The starting design is an 88-residue helical minibinder modelled against a bacterial MIP18 family-like domain-containing protein. All structures and outcomes described here are computed, and experiments could tell a different story.

Target sequence: MEASVISLFRCAMNELENAILEKLRTVIDPETNLDVIRMRLVDHLSVNAEGQVNYLFRPSSFLCPIAIPLALAIKKAVSEVNGVTSQKITVDSFIMAKELENLLNEESSHENSRNSRTESRP

Starting binder sequence: QRRSRSFERAARAFIRLLYDNEDNEAARRLFERWAEEAFGPEAGRRVRRFFREADRGRDSKSEEDRERFFRGFFSDFREAFRSYFFFQ

Structure prediction before any mutation:
Amino acid sequence: MEASVISLFRCAMNELENAILEKLRTVIDPETNLDVIRMRLVDHLSVNAEGQVNYLFRPSSFLCPIAIPLALAIKKAVSEVNGVTSQKITVDSFIMAKELENLLNEESSHENSRNSRTESRP
Amino acid sequence: QRRSRSFERAARAFIRLLYDNEDNEAARRLFERWAEEAFGPEAGRRVRRFFREADRGRDSKSEEDRERFFRGFFSDFREAFRSYFFFQ
């Protein structure tokens, strides 16, 4: 019984995973004019039972000038897929990898939370 | 040349990607740091100056003005960018 339920969840996650990949084929790298999946900029994509998507963003070069806005476009595209509840993004092979990773994984914070974040009230 | 048209296309798409995303402010600050880290303090200052001018004018900067800025920015650093980013 538990194995049946687990198998059913895996099928649903595979279908959601495919939907995410299809959505990402609409995200175009402006330098190559190829989609980000063909460019292999998104790797290790998976989704868990709660709809959390995990993936690695690896820009095409260490100093890629469009990595930041392209990663945000990828995140936005993934968020638009029905069934996605959250994203956990890893960034690799980029000069600002840690900072970009932090940006991609935080909620929007520049206006609302700027005062609370920067001042550490509690 | 062929690279010139590719560079112009990339600059236009970059501006669209940057300004259409929800985290525009944070992304702009990170791009400023990227420019400084990748190409030194002058590159960082040019990016910061552009964004400060856009903020000061708020809705006065057009998409054409922003595109023109980034086209000029990338043109000034074309050789360095060509090795790593836009022109292979």
């Amino acid at each position: 019984m538990e194995a049946s339920v687990i198998s059913l969840f895996r099928c649903a996650m595979n279908e959601l995973e495919n939907a995410i990949l299809e959505k990402l084929r609409t995200v175009i790298d402006p330098e190559t004019n190829l989609d980000v999946i063909r460019m292999r900029l998104v790797d290790h994509l998976s989704v868990n039972a709660e709809g959390q998507v995990n993936y690695l963003f690896r820009p095409s070069s260490f100093l890629c000038p469009i990595a930041i806005p392209l990663a945000l476009a990828i995140k936005k595209a993934v968020s638009e897929v029905n069934g996605v509840t959250s994203q956990k993004i890893t960034v690799d092979s980029f000069i600002m990898a840690k900072e970009l990773e932090n940006l991609l994984n935080e909620e929007s914070s520049h206006e609302n939370s700027r005062n609370s974040r920067t001042e550490s009230r509690p | 040349q062929r690279r010139s048209r590719s560079f112009e296309r990339a600059a236009r798409a970059f501006i669209r990607l940057l300004y259409d995303n929800e985290d525009n402010e944070a992304a702009r600050r990170l791009f400023e740091r990227w420019a400084e880290e990748a190409f030194g303090p002058e590159a960082g200052r040019r990016v910061r100056r552009f964004f400060r001018e856009a903020d000061r004018g708020r809705d006065s900067k057009s998409e054409e003005d922003r595109e023109r800025f980034f086209r000029g920015f990338f043109s000034d650093f074309r050789e360095a960018f060509r090795s790593y980013f836009f022109f292979q």

The binder covers a largely nonpolar site formed by target loops and helices. From its first helix, Ala13, Phe14 and Leu17 together meet target Pro30, Ile66, Pro69 and Leu70. From its second, Leu30, Phe31, Arg33, Trp34 and Glu37 lie across target Pro65, Ile68, Phe94, Met96, Glu99 and Leu100. Binder Phe74, Tyr84 and Phe85 in the fourth helix, with Phe86 just beyond it, reach target Glu31, Leu63 and Pro65. Each mutant is built on and compared with the current lead, initially this design.

## Asn21 to Asp

Changing binder asparagine 21 to aspartate leaves predicted affinity essentially unchanged. The loop asparagine grazes target Leu72, Ala73 and Lys76, whereas the aspartate finds no lasting partner. The binder also repositions: its Phe7, Ala10 and Phe14 gain contacts in the target's Pro30–Glu31 loop, while its Leu17 leaves target Pro69 and its Phe74 leaves target Pro65. These changes may offset one another, and the starting design remains the lead.

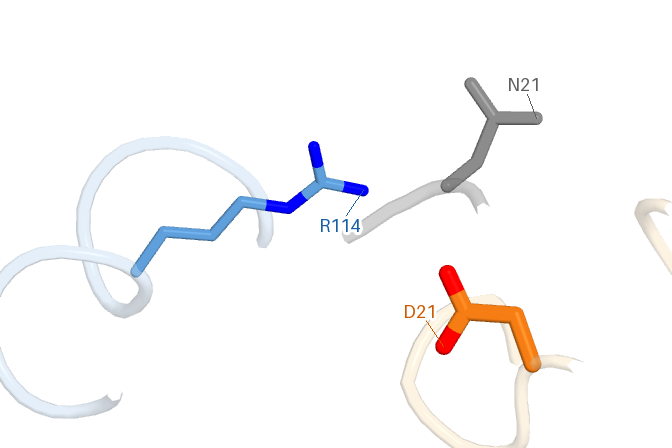
Asn21 to Asp near target Arg114, with the old binder overlaid on the new pose; close-ups show the old side chain in gray, the new in orange and target residues in blue. These views use one predicted model apiece and draw its polar contacts as dashes; the text counts only contacts that most of the models share.

## Asn21 to Gly and Asp23 to Ile

Substituting asparagine 21 to glycine and aspartate 23 to isoleucine is expected to reduce affinity. Glycine gives up the light contacts of Asn21, and isoleucine only brushes target Leu72, where Asp23 had no regular partner. Binder Phe74 again loses target Pro65. Glycine may loosen the loop, but the two effects cannot be separated.

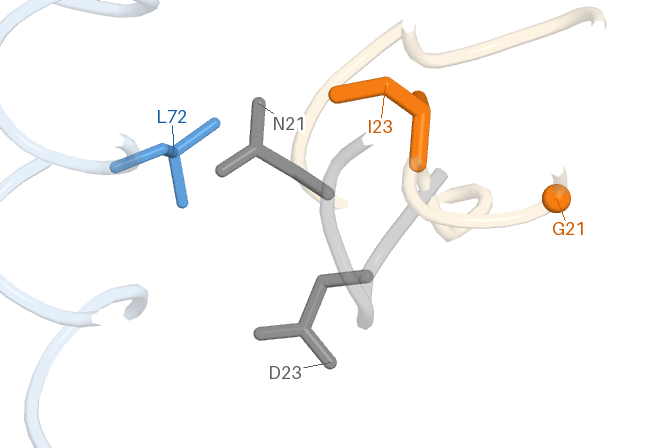
Asn21 to Gly and Asp23 to Ile beside target Leu72, with the old binder overlaid on the new pose.

## Asn21 to Ala

The asparagine 21 to alanine mutant scores below the current lead. It loses the faint contacts with target Leu72, Ala73 and Lys76, although binder Arg9 gains a hydrogen bond to the backbone of target Glu31. Aspartate loses the same contacts without penalty, so they do not explain the result. A short polar side chain may simply suit this loop.

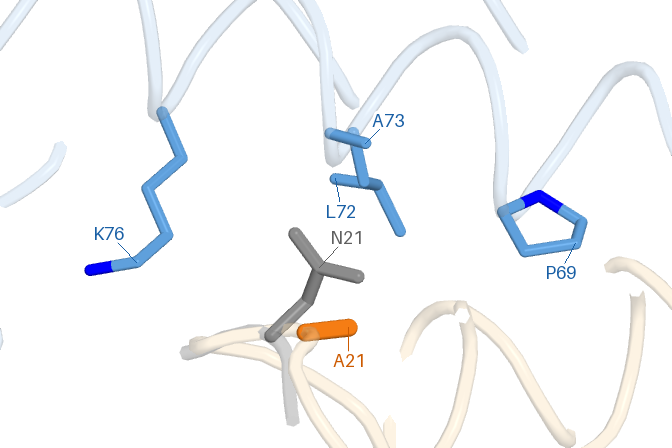
Asn21 to Ala with target Pro69, Leu72, Ala73 and Lys76.

## Phe14 to Arg

Replacing phenylalanine 14 with arginine is expected to reduce affinity sharply. In the lead, this first-helix ring rests against target Ile66 and Pro69. With arginine, the binder cannot be placed reliably, so no new contacts can be described. A charged group is probably a poor substitute on so nonpolar a patch.

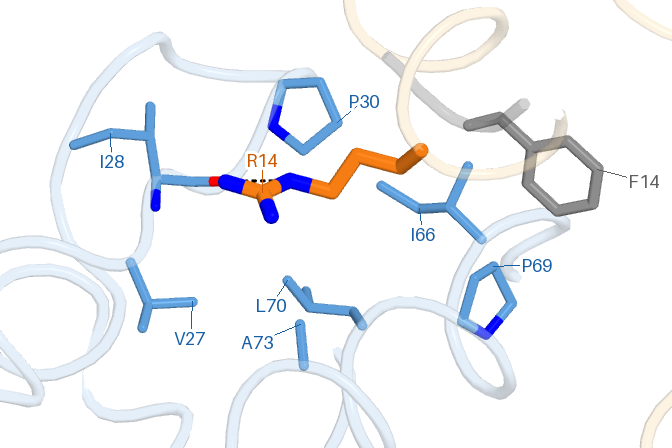
Phe14 to Arg with target Pro30, Ile66, Pro69, Leu70 and neighbouring residues.

## Ala10 to Ile and Phe14 to Lys

A mutant combining alanine 10 to isoleucine with phenylalanine 14 to lysine scores far below the lead. Ala10 originally skims target Pro30 and Glu31, one helical turn from the Phe14 ring, but the mutant's binding mode is too uncertain to interpret. Another positive charge at position 14 could account for the drop, though crowding by isoleucine cannot be excluded.

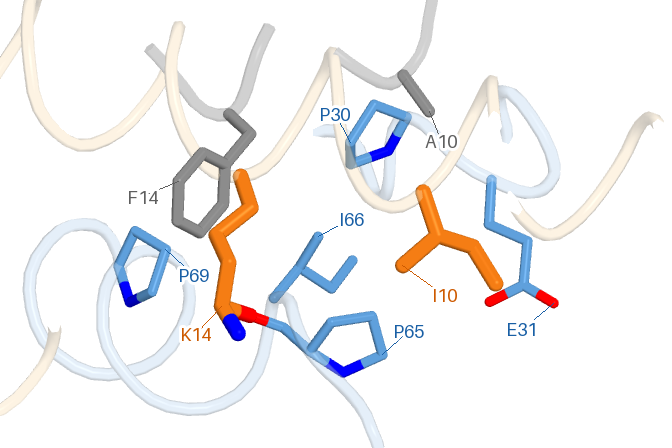
Ala10 to Ile and Phe14 to Lys with target Pro30, Glu31, Pro65, Ile66 and Pro69.

## Leu17 to Met

Changing leucine 17 to methionine is expected to hurt binding. The branched leucine reaches from the first helix to target Pro30, Pro69 and Leu70, while methionine retains only Pro69. Both side chains are hydrophobic, so the loss more likely reflects shape, with the flexible, unbranched chain covering less of this surface.

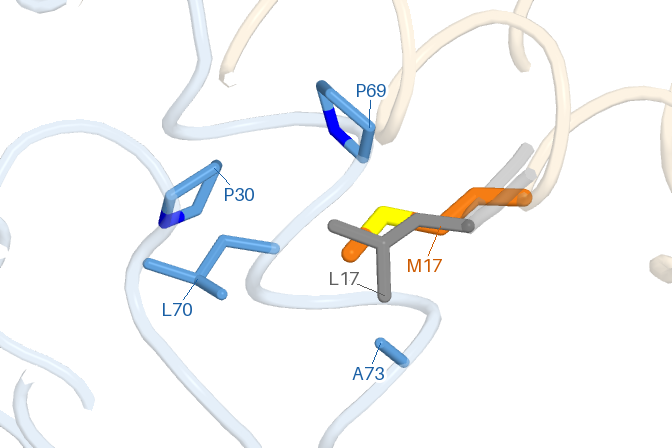
Leu17 to Met with target Pro30, Pro69, Leu70 and Ala73.

## Trp34 to Leu and Phe87 to His

Together, tryptophan 34 to leucine and phenylalanine 87 to histidine score below the lead. In the second helix, leucine keeps the tryptophan's contacts with target Pro65, Phe94 and Met96 and adds Ile68. Neither residue at loop position 87 engages the target consistently. The contacts offer no clear explanation, although leucine may fill the space less fully than an aromatic ring.

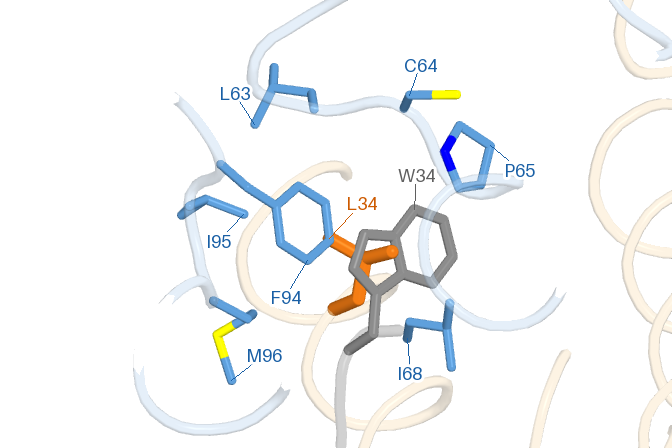
Trp34 to Leu with target Leu63, Pro65, Ile68, Phe94, Met96 and adjacent residues.

## Ala13 to Phe and Leu17 to Gln

Substituting alanine 13 to phenylalanine and leucine 17 to glutamine is expected to enhance affinity. Alanine reaches only target Pro30, but the new ring spans Pro30, Pro69, Leu70 and Ala73. One turn along the helix, glutamine releases target Pro30 and Leu70, keeps Pro69 and adds Ala73. Binder Phe74 loses target Pro65.

The ring appears to take over the nonpolar surface that leucine covered, though the pair is only tested together. Both substitutions are carried forward in the new lead.

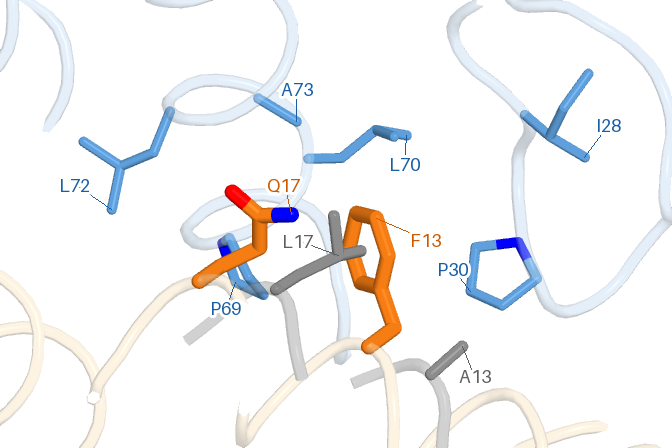
Ala13 to Phe and Leu17 to Gln with target Ile28, Pro30, Pro69, Leu70, Leu72 and Ala73.

## Asn24 to Arg

With asparagine 24 changed to arginine, the binder scores below the current lead. The longer loop side chain turns a glancing contact with target Leu72 into a firmer one. However, binder Arg33 loses its contact with target Met96 and its salt bridge to target Glu99, which may outweigh the local gain.

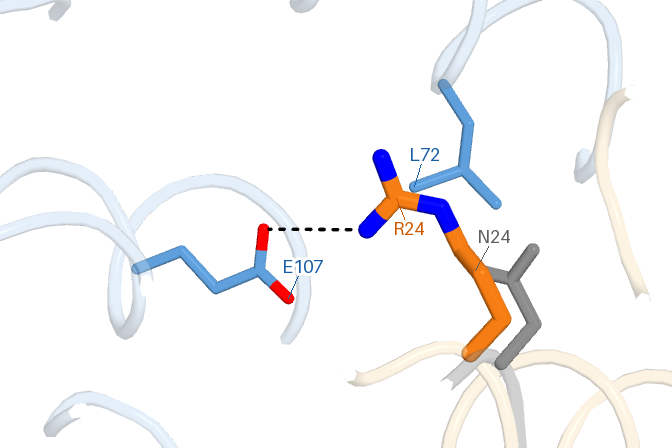
Asn24 to Arg with target Leu72 and Glu107.

## Phe14 to Thr

The phenylalanine 14 to threonine substitution is expected to hurt binding considerably. Threonine preserves the ring's contact with target Pro69 and adds a hydrogen bond to the backbone of target Pro65. Elsewhere, binder Gln17, Asn21 and Phe85 lose target Ala73, Lys76 and Pro65, respectively. The hydrogen bond seems a poor exchange for nonpolar bulk, which may help seat the surrounding interface.

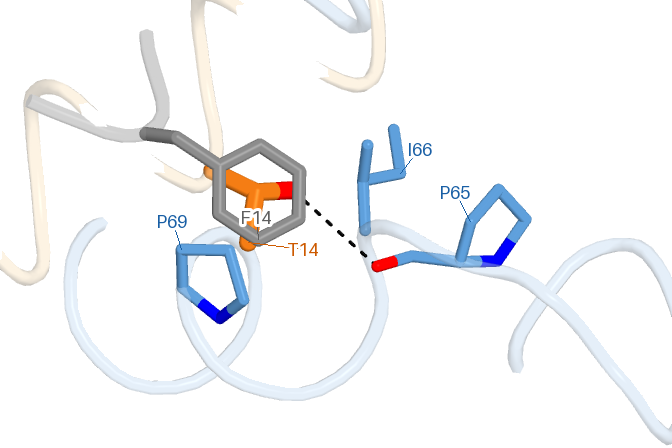
Phe14 to Thr with target Pro65, Ile66 and Pro69.

## Tyr84 to Ile and Phe86 to Leu

Changing tyrosine 84 to isoleucine and phenylalanine 86 to leucine is expected to reduce affinity. Isoleucine, in the fourth helix, meets target Leu63 as tyrosine does. Position 86 has no persistent target partner in either the current lead or the mutant. The contacts therefore leave the decline unexplained, and it cannot be assigned to either lost ring.

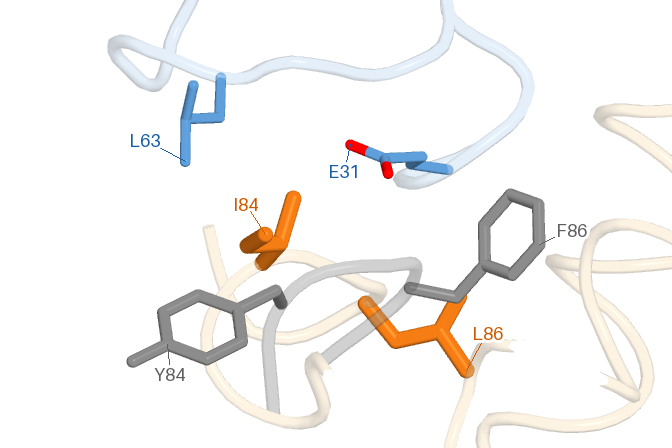
Tyr84 to Ile and Phe86 to Leu with target Glu31 and Leu63.

## Phe14 to Gln

The phenylalanine 14 to glutamine mutant falls far below the lead in predicted affinity. The ring that lay against target Pro69 is gone, and no dependable binding arrangement emerges. Glutamine is neutral, so charge alone cannot explain this position's sensitivity. Arginine, lysine, threonine and glutamine all lack a broad nonpolar face, which is the likelier common cause.

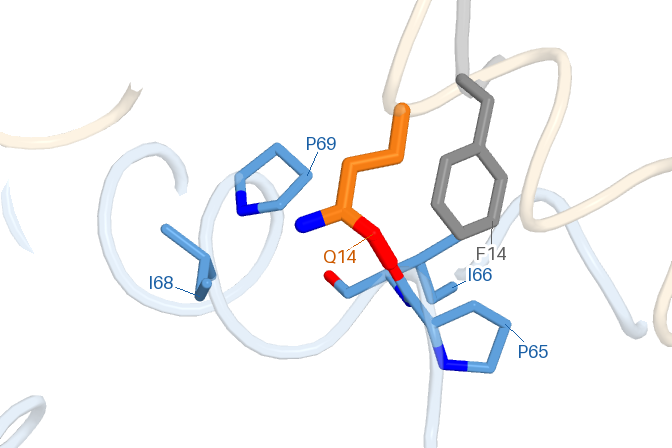
Phe14 to Gln with target Pro65, Ile66, Ile68 and Pro69.

## Asn24 to His

Substituting asparagine 24 to histidine is expected to hurt binding. The slight contact with target Leu72 disappears. Binder Phe81 gains target Pro65, but binder Arg9, Asn21 and Trp34 lose target Pro30, Lys76 and Leu63, respectively. As with arginine, contacts are lost away from the substitution, suggesting that asparagine helps the loop position its flanking helices.

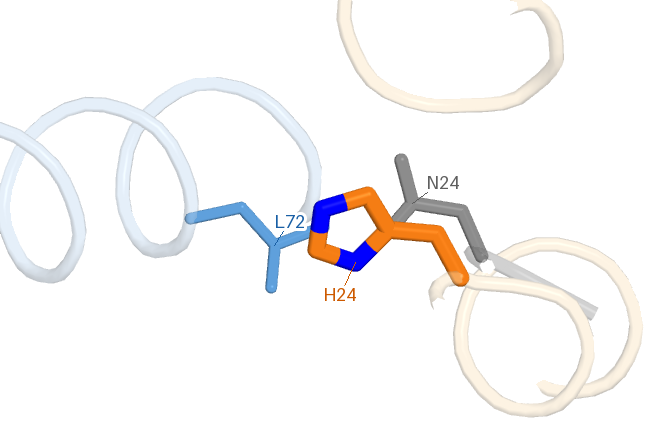
Asn24 to His beside target Leu72.

## Ala26 to Pro and Trp34 to Tyr

The combination of alanine 26 to proline and tryptophan 34 to tyrosine scores above the current lead. Proline, like alanine, only brushes target Leu103, though it may stiffen the start of the second helix. Tyrosine keeps the tryptophan's hydrogen bond to the backbone of target Leu63 and adds one to that of Cys64. It retains nonpolar contact with target Leu63, Pro65, Phe94 and Met96, and trades that with Cys64 for Ile68 and Ile95. A ring with a hydroxyl plausibly suits this mixture of hydrophobic side chains and accessible backbone.

Elsewhere, binder Arg9 gains a hydrogen bond to the backbone of target Glu31, while binder Phe13 and Leu30 gain target Ile66 and Leu103, respectively. Contacts with target Ala73 and Lys76 are lost. Neither substitution can take sole credit, and both pass into the new lead.

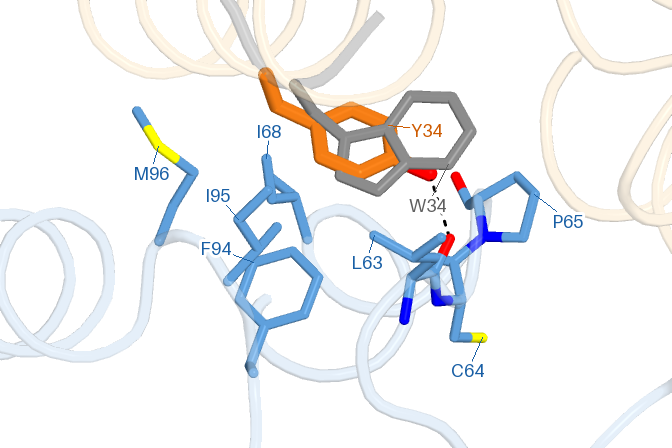
Trp34 to Tyr with target Leu63, Cys64, Pro65, Ile68, Phe94, Ile95 and Met96.

## Glu37 to Arg

Changing glutamate 37 to arginine has little effect on predicted affinity. From the second helix, arginine lies more firmly against target Ile95 and Met96, which glutamate only grazes. Tolerance of a charge reversal suggests a peripheral position where added contact is worth little. The lead keeps glutamate.

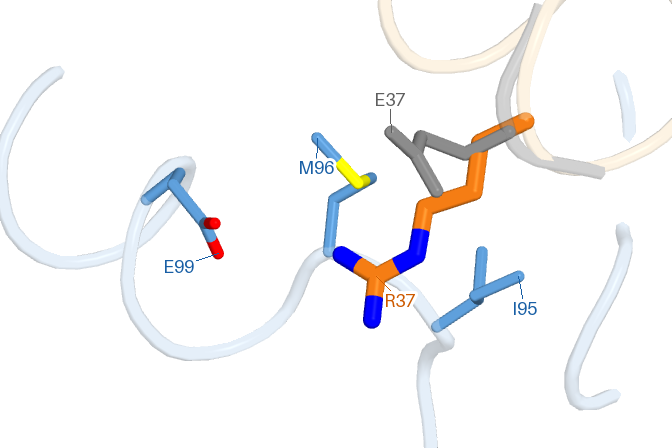
Glu37 to Arg with target Ile95, Met96 and Glu99.

## Ser6 to Thr and Phe13 to Ile

Substituting serine 6 to threonine and phenylalanine 13 to isoleucine is expected to reduce affinity greatly. Serine rests against target Glu31, whereas threonine only skims it and Pro30. Isoleucine keeps none of the ring's contacts with target Pro30, Ile66, Pro69 and Leu70. The binder moves, its Arg9 losing hydrogen bonds to the target's Pro30 and Glu31 backbone and its Gln17 leaving target Pro69, although its Glu37 settles against target Met96. Loss of the ring's reach is the likeliest cause, but threonine may contribute.

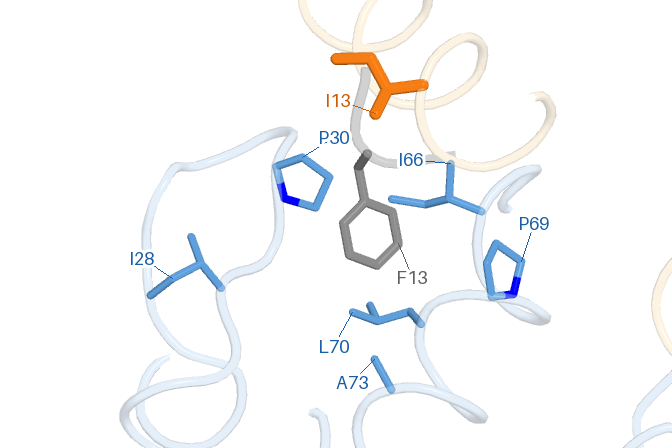
Phe13 to Ile with target Ile28, Pro30, Ile66, Pro69, Leu70 and Ala73.

## Asp23 to Leu

The aspartate 23 to leucine substitution is expected to help binding, and it is retained. Aspartate has no regular target partner, whereas leucine extends from the loop to target Pro69, probably enlarging the buried nonpolar area. Binder Glu22 now forms a salt bridge with target Lys76, and binder Arg9 gains target Asn33. The earlier isoleucine here only grazed target Leu72, but it accompanied Gly21 in a different background, so the two are not directly comparable.

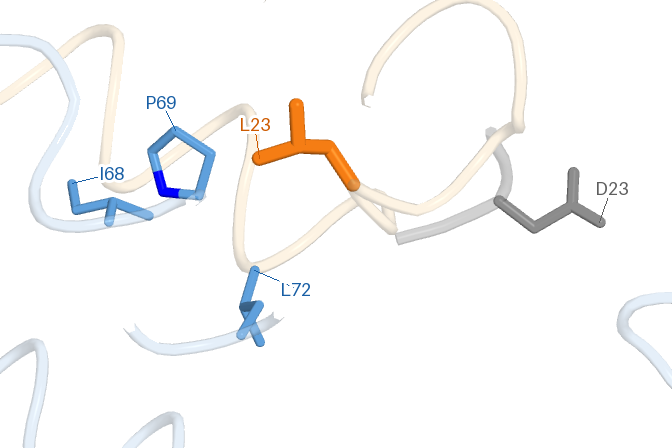
Asp23 to Leu with target Ile68, Pro69 and Leu72, with the old binder overlaid on the new pose.

## The resulting design and its interface

This last mutant is the best design overall, with a confidently modelled interface and predicted affinity far above that of the start. It carries Phe13, Gln17, Leu23, Pro26 and Tyr34.

Final binder sequence: QRRSRSFERAARFFIRQLYDNELNEPARRLFERYAEEAFGPEAGRRVRRFFREADRGRDSKSEEDRERFFRGFFSDFREAFRSYFFFQ

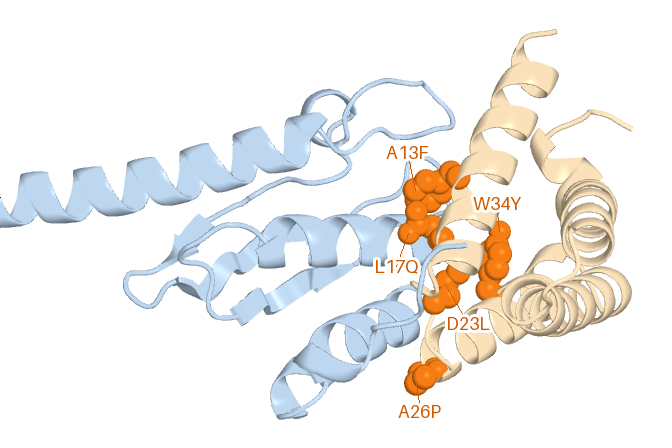
The final complex, with the target in pale blue, the binder in pale orange and side chains that differ from the start as orange spheres.

The predictions favor broad nonpolar coverage around target Pro69. Binder Phe13 spans target Pro30, Ile66, Pro69, Leu70 and Ala73, while binder Phe14, Gln17 and Leu23 also converge on Pro69. On the binder's second helix, hydrophobic Leu30 and Phe31 cover target Ile68, and position 34 suits an aromatic side chain that can hydrogen-bond to the backbone of target Leu63 and Cys64. The binder's Phe81, Tyr84 and Phe85 rings gather at target Pro65.

Polar interactions surround this core. Binder Arg9 hydrogen-bonds to the backbone of target Pro30 and Glu31, binder Tyr84 does so to target Glu31 and Ser61, and binder Glu22 and Arg33 pair with target Lys76 and Glu99, respectively. These positions appear in the model without being individually tested.

Above all, the predictions argue against polar or charged residues at binder position 14. They also disfavor alanine at 21, larger residues at 24 and, with the caution that paired substitutions require, aliphatic replacements for the rings at 13, 34 and 84.